The surface that the nanobody covered on its target, a YwbE family protein, was built from a short helix, several strands and the loops around them.

Target sequence: MGPERQATTRSAIKAGITVDVVQKQDQRSGTLTRGVVSAILTNSATHPHGIKVRLTDGRVGRVQAIINTGADAGQKS

Starting nanobody: QVQLVESGGGLVQAGGSLRLSCTASGRTSSIYRVAWFRQAPGKEREFLATVFWSSGRTYYMDSVKGRFTISRDKGKNTVYLQMDSLKPEDTAVYYCTADTRESLKWIYWGQGTQVTVSS

The predicted pose of the binder on its target:
Amino acid sequence: MGPERQATTRSAIKAGITVDVVQKQDQRSGTLTRGVVSAILTNSATHPHGIKVRLTDGRVGRVQAIINTGADAGQKS
Amino acid sequence: QVQLVESGGGLVQAGGSLRLSCTASGRTSSIYRVAWFRQAPGKEREFLATVFWSSGRTYYMDSVKGRFTISRDKGKNTVYLQMDSLKPEDTAVYYCTADTRESLKWIYWGQGTQVTVSS
């Protein structure tokens, strides 16, 4: 499975990781919002448009990229 | 500090194909994503697809999914848009654009390349 499956796979996402999400109002512009996951809102094991999460500031969106999982900051180059 | 230049536009008959290229120069290590937009006369600019520079992960709007493929070649600092099954309504100026990890907004834009699909 390719790297994009991680944003679409519930088990790859947990509270406390930093992600980039697309909010519903941003789907047509492609704008991303960065935040820390506080809750996972998708119940299914996968979702083709990304796992829906709530961020710690209350904003909701679908994960498009996982930025770090605690120790992964160096993988963004 | 990133420059983007599109190429590959032109005239093509309906049902045909074109491949657009977007070559980046300057501080290309700062690029987070590259995207394609288009703008037809009298219409608003439309987001089409994006690719994450590092991972190669892609996202498409429903209007082009299955017909357009975005990809990137990091060695050539180039992003492609393969456009298949072209329709007259795909006629537009096509723009590549990039964001950075800091901006998360489309801040670098190319000049655009014209695509004209004749019936």

Each chain was numbered sequentially, without an antibody numbering scheme. All structures, and every gain, loss or tie in binding, were computed rather than measured.

At the start, binder CDR1 residues Y32 and R33 hydrogen-bonded to target D20 and the G30 backbone, respectively. In CDR2, F52 and R57 met the strand carrying target Q64. In CDR3, L104 lay against target R34 and W106 against G30, while framework residues F47 and M61 covered the helix. Each variant was made from, and compared with, the best design so far, called the reference.

With S55Q and L104P together, the variant was predicted to match the reference as a binder. In CDR2, S55 had only grazed target P3, whereas the longer glutamine packed against it and hydrogen-bonded to the Q64 backbone. Proline, however, nearly lost leucine's contact with target R34. The effects may have cancelled, and neither edit was kept.

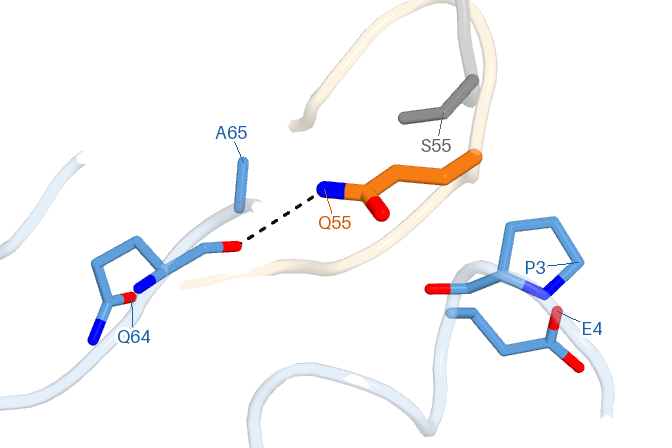
S55Q near target P3, E4, Q64 and A65, with the old side chain gray, the new one orange and target residues blue. The close-ups each come from a single predicted structure, whose polar contacts are dashed; some don't hold up in repeat predictions, and the text doesn't count them.

In terms of predicted binding, L104F made the nanobody far inferior to the reference. Leucine had rested against target R34, but with phenylalanine the binder could not be placed reliably. A rigid ring may have been too bulky for this site.

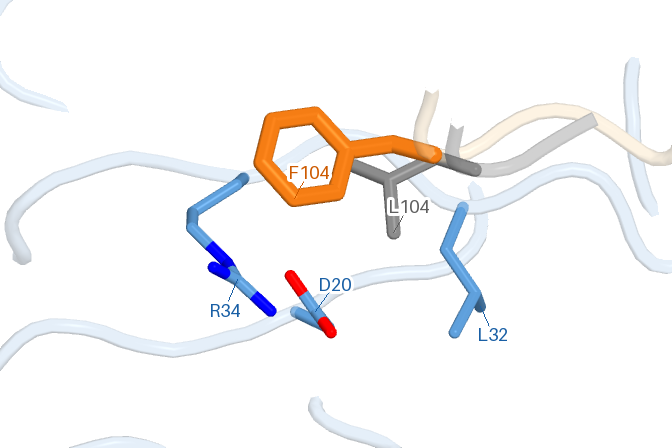
L104F beside target D20, L32 and R34.

Following L104Y, the modelled complex showed severely impaired binding, again without a dependable pose. Aromatic rings often stack well against arginine, yet neither ring replaced leucine successfully beside target R34, which suggested that shape mattered here.

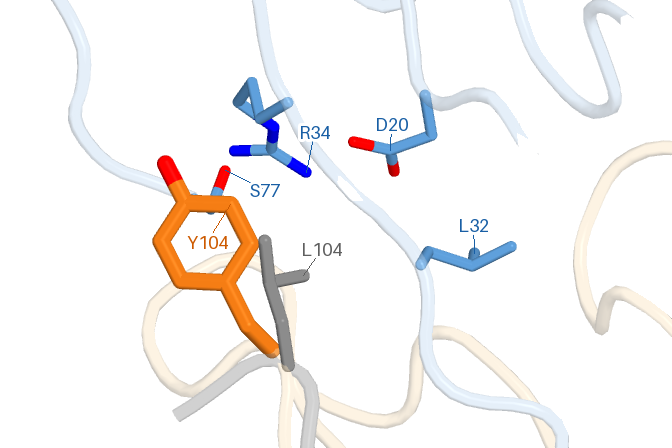
L104Y near target D20, L32, R34 and S77.

Introduced into CDR1, R33F was a major setback for predicted binding. Arginine had donated a hydrogen bond to the target G30 backbone and packed against L32. Phenylalanine cannot donate that bond, which may partly explain why its binding mode was uncertain.

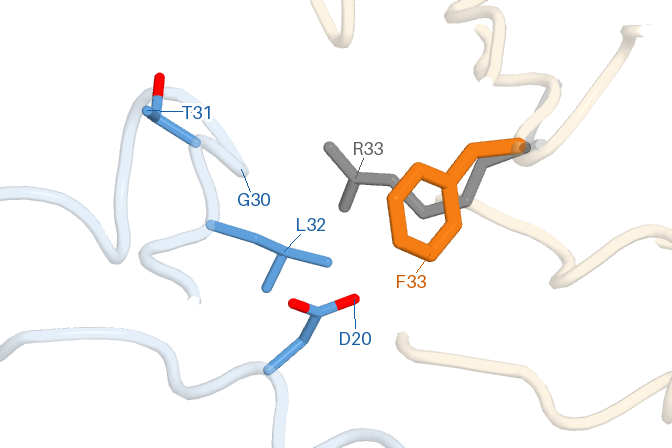
R33F laid onto the reference pose, near target D20, G30, T31 and L32.

In the calculations, K105T appeared to boost binding. The lysine in CDR3 had made no lasting contact, whereas threonine packed against target T31 and hydrogen-bonded to it. Neighbouring binder L104 also gained a backbone-to-backbone hydrogen bond with target L32, so the short polar side chain probably helped the loop settle closer. This variant became the reference.

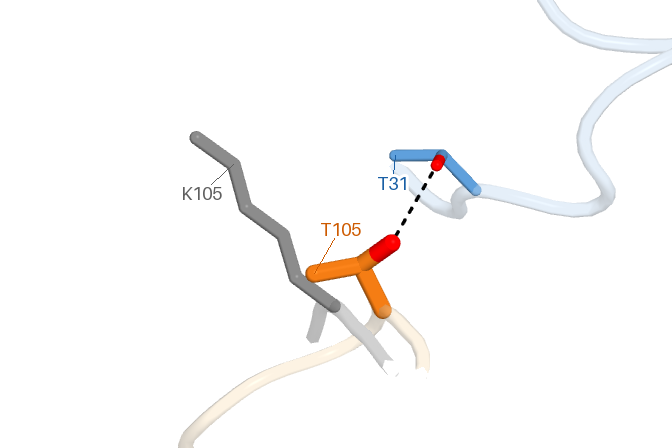
K105T beside target T31.

With S54G, the nanobody was expected to bind about as well as the reference. Neither serine nor glycine at this CDR2 position touched the target consistently, so the hydroxyl seemed to contribute little. Serine was retained.

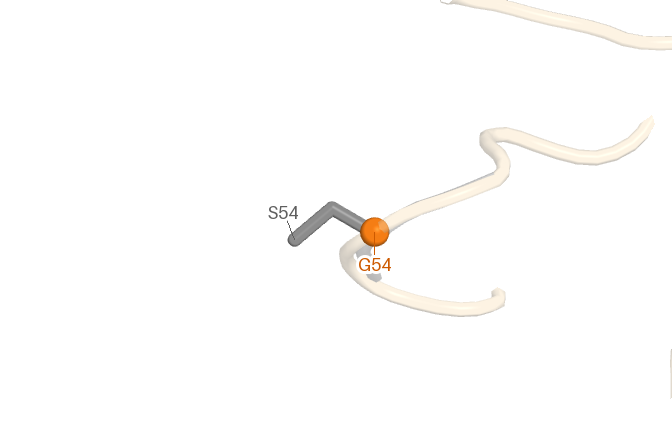
S54G, with no target residue close enough to be drawn.

Y32M and L104D together made the binder far inferior in predicted binding, and its placement became unreliable. Methionine lacked the hydroxyl with which Y32 could bond to target D20. Aspartate put a charge where leucine had packed against target L32 and R34. Either edit could have been responsible.

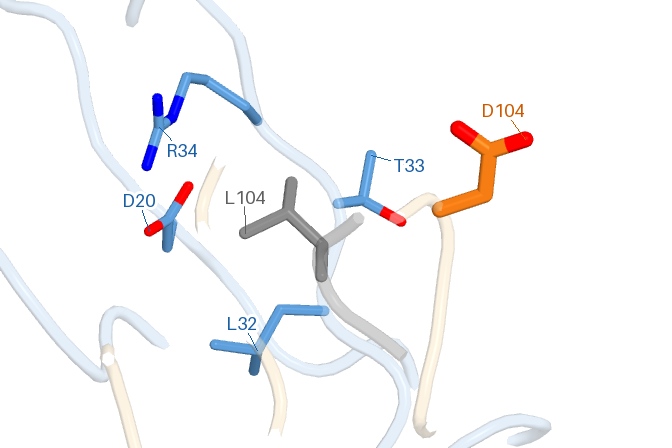
L104D laid onto the reference pose, near target D20, L32, T33 and R34.

Following D99N in CDR3, the complex showed weaker computed binding. Neither side chain made steady contact with the target, yet binder T105 lost its hold on target T31, and L104 lost its backbone bond to L32. The charged aspartate probably supported the loop's shape from within the nanobody.

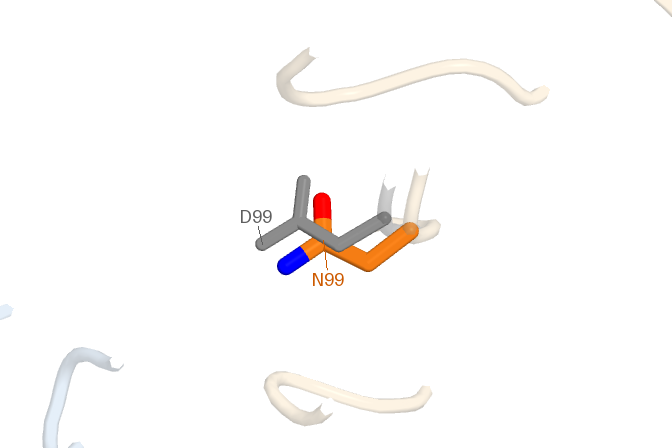
D99N, with no target residue near enough to be shown.

Introduced into the same loop, L104V was a severe setback for modelled binding and left no trustworthy pose. Valine is hydrophobic but shorter than leucine, and branches next to the backbone. It may have disturbed the backbone bond to target L32 or the packing on L32 and R34. Length alone was an unlikely explanation, since proline had been tolerated in an earlier double edit.

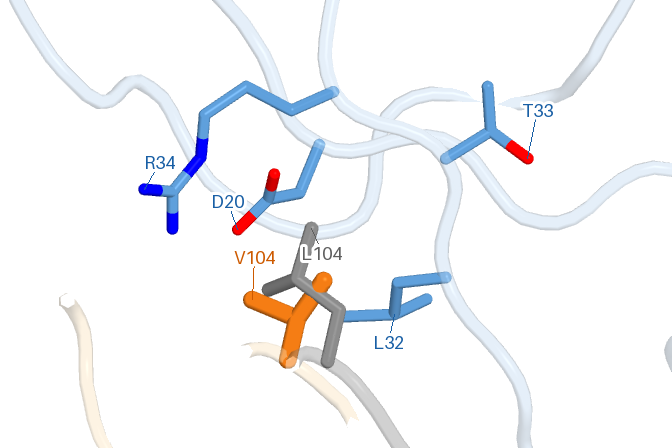
L104V near target D20, L32, T33 and R34.

According to the predictions, T105A appeared to compromise binding greatly. Alanine kept neither threonine's hydrogen bond to target T31 nor its packing there. The earlier gain therefore seemed to come from threonine itself, and not simply from removing lysine.

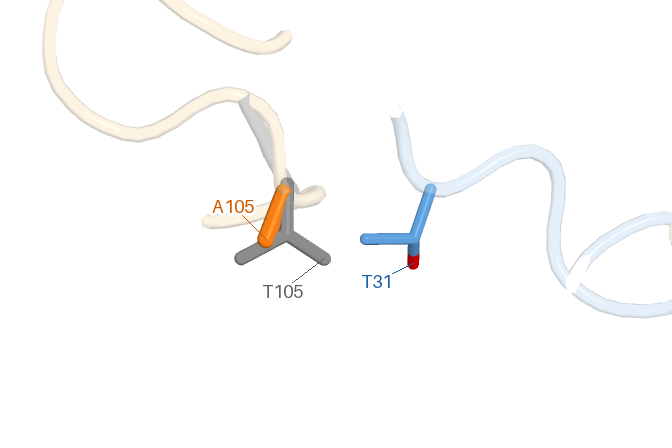
T105A beside target T31.

Once R57K was made, the reference was predicted to be by far the better binder. In the reference, R57 only brushed target E4, A7, T8, V63 and Q64, yet lysine, despite keeping the charge, left the pose unresolved. Such light contacts did not explain so large a loss.

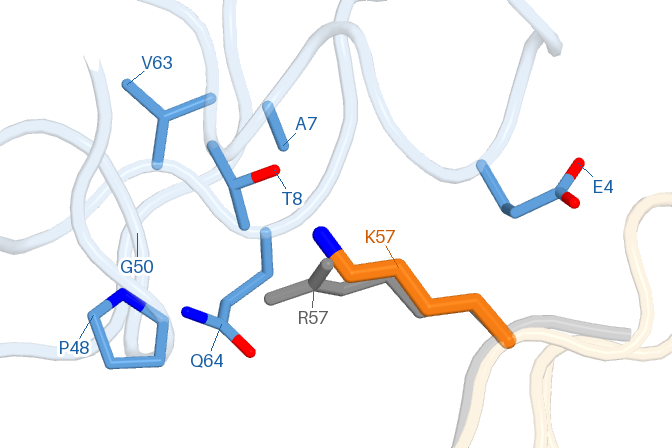
R57K laid onto the reference pose, near target E4, A7, T8, V63 and Q64.

In terms of predicted binding, R57W with Y59I made the nanobody superior to the reference. Tryptophan packed against target E4 and R5, replacing arginine's glancing contacts with a broad, flat surface. Also in CDR2, Y59 had skimmed target Q27 and Q64, and isoleucine skimmed only Q64. Binder F52 lost its packing on target L32. The contacts pointed to tryptophan, but the edits were not tested separately, and both entered the new reference.

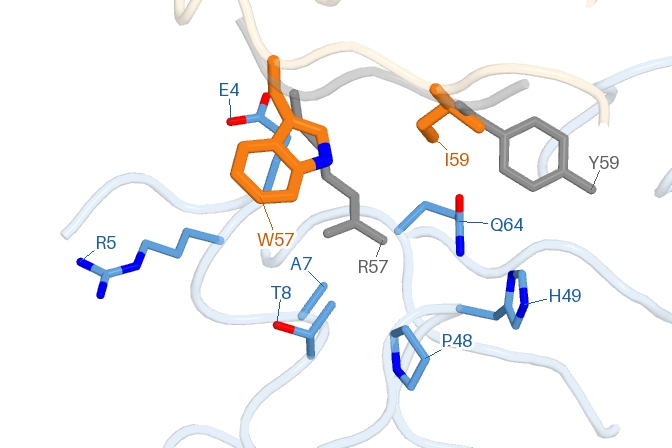
R57W and Y59I near target E4, R5, H49 and Q64.

Following R33K, the modelled complex showed greatly impaired binding and had no well-defined pose. Lysine preserved the charge, but evidently could not stand in for arginine at target G30 and L32. Taken with R33F, this suggested a need for arginine's reach and its flat, hydrogen-bonding guanidinium group.

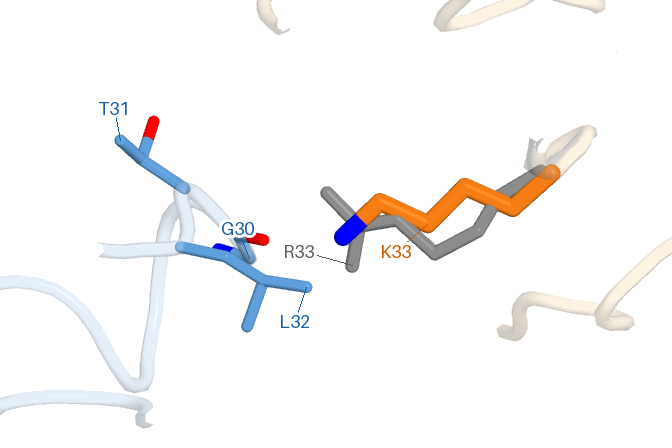
R33K laid onto the reference pose, near target G30, T31 and L32.

Introduced into CDR2, S55G was an improvement for predicted binding. Serine had by then formed a hydrogen bond to target E4, and glycine gave it up. In exchange, binder W57 gained packing on target Q6 and a hydrogen bond to the Q64 backbone, while Y32 gained packing on E4. Glycine's small size or backbone freedom may have let its neighbours fit better. This variant became the reference.

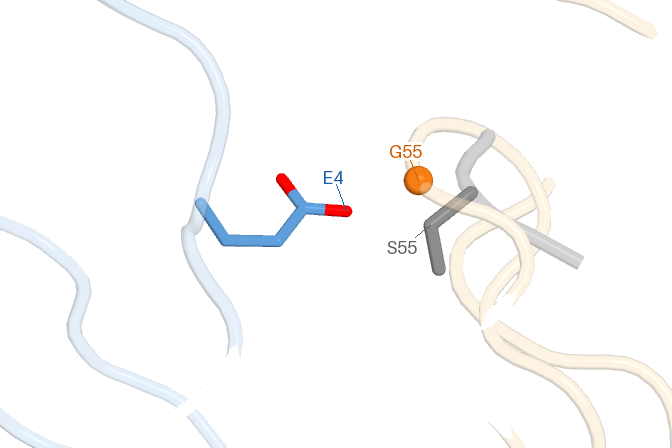
S55G beside target E4.

In the models, W57A appeared to compromise binding. Tryptophan had spanned target E4, R5, Q6 and A65 and bonded to the Q64 backbone, whereas alanine reached only E4. Binder Y32 also lost its packing on target E4, and R101 lost a salt bridge to it. The large ring probably helped hold the target's N-terminal segment in place.

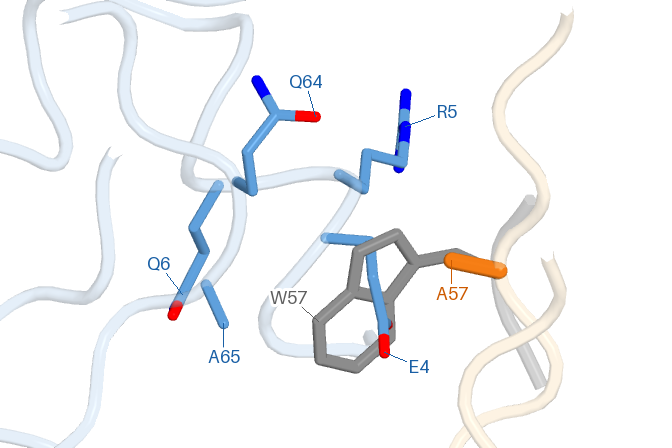
W57A near target E4, R5, Q6, Q64 and A65.

With R101Y and L104F, the variant was expected to fall far behind the reference, and no reliable pose emerged. In CDR3, R101 had packed on target M1 and paired with E4, although it lay near the like-charged R34. Tyrosine removed both that possible repulsion and the salt bridge, while phenylalanine replaced the leucine on target L32 and R34. L104F had already fared badly alone, so the effect of R101Y remained unknown.

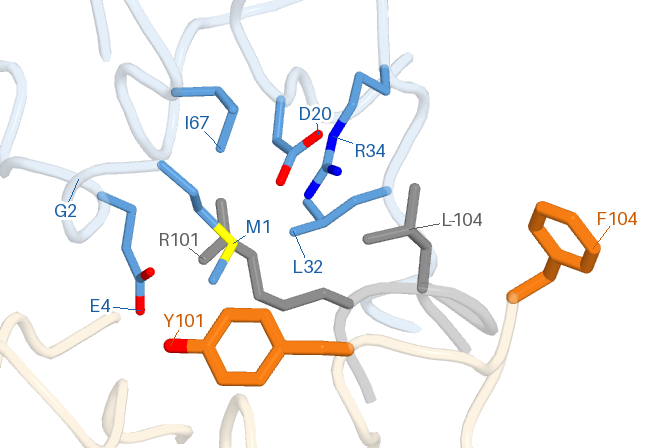
R101Y and L104F laid onto the reference pose, near target M1, E4, D20, L32 and R34.

The best design overall carried S55G, R57W, Y59I and K105T. It was predicted to bind far better than the starting nanobody, with a confidently modelled interface.

Final nanobody: QVQLVESGGGLVQAGGSLRLSCTASGRTSSIYRVAWFRQAPGKEREFLATVFWSGGWTIYMDSVKGRFTISRDKGKNTVYLQMDSLKPEDTAVYYCTADTRESLTWIYWGQGTQVTVSS

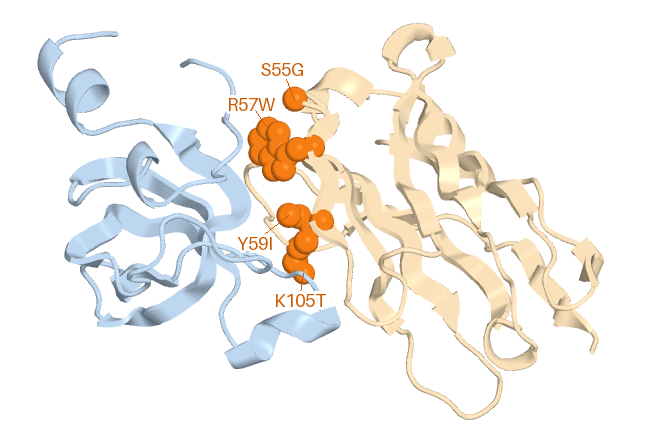
The final complex, with the target pale blue, the binder pale orange and side chains that differ from the start as orange spheres.

Along target S29 to R34, the predictions favored a close fit with hydrogen bonds to the backbone. This called for arginine at binder position 33, leucine at 104 and the small, hydroxyl-bearing threonine at 105, apparently supported by aspartate at 99. At the target's N-terminal segment and Q64, they favored a large aromatic side chain, tryptophan, at binder position 57, with glycine at 55.

Binder Y32 on target D20, F47 on the helix, F52 on Q64 and A65, D62 on H49, R101 on E4 and W106 on S29 and G30 completed the modelled interface, though none was tested alone. The predictions argued against aromatic rings or valine at binder position 104, phenylalanine at 33, alanine at 57 or 105, and seemingly conservative swaps such as lysine at 33 or 57 and asparagine at 99.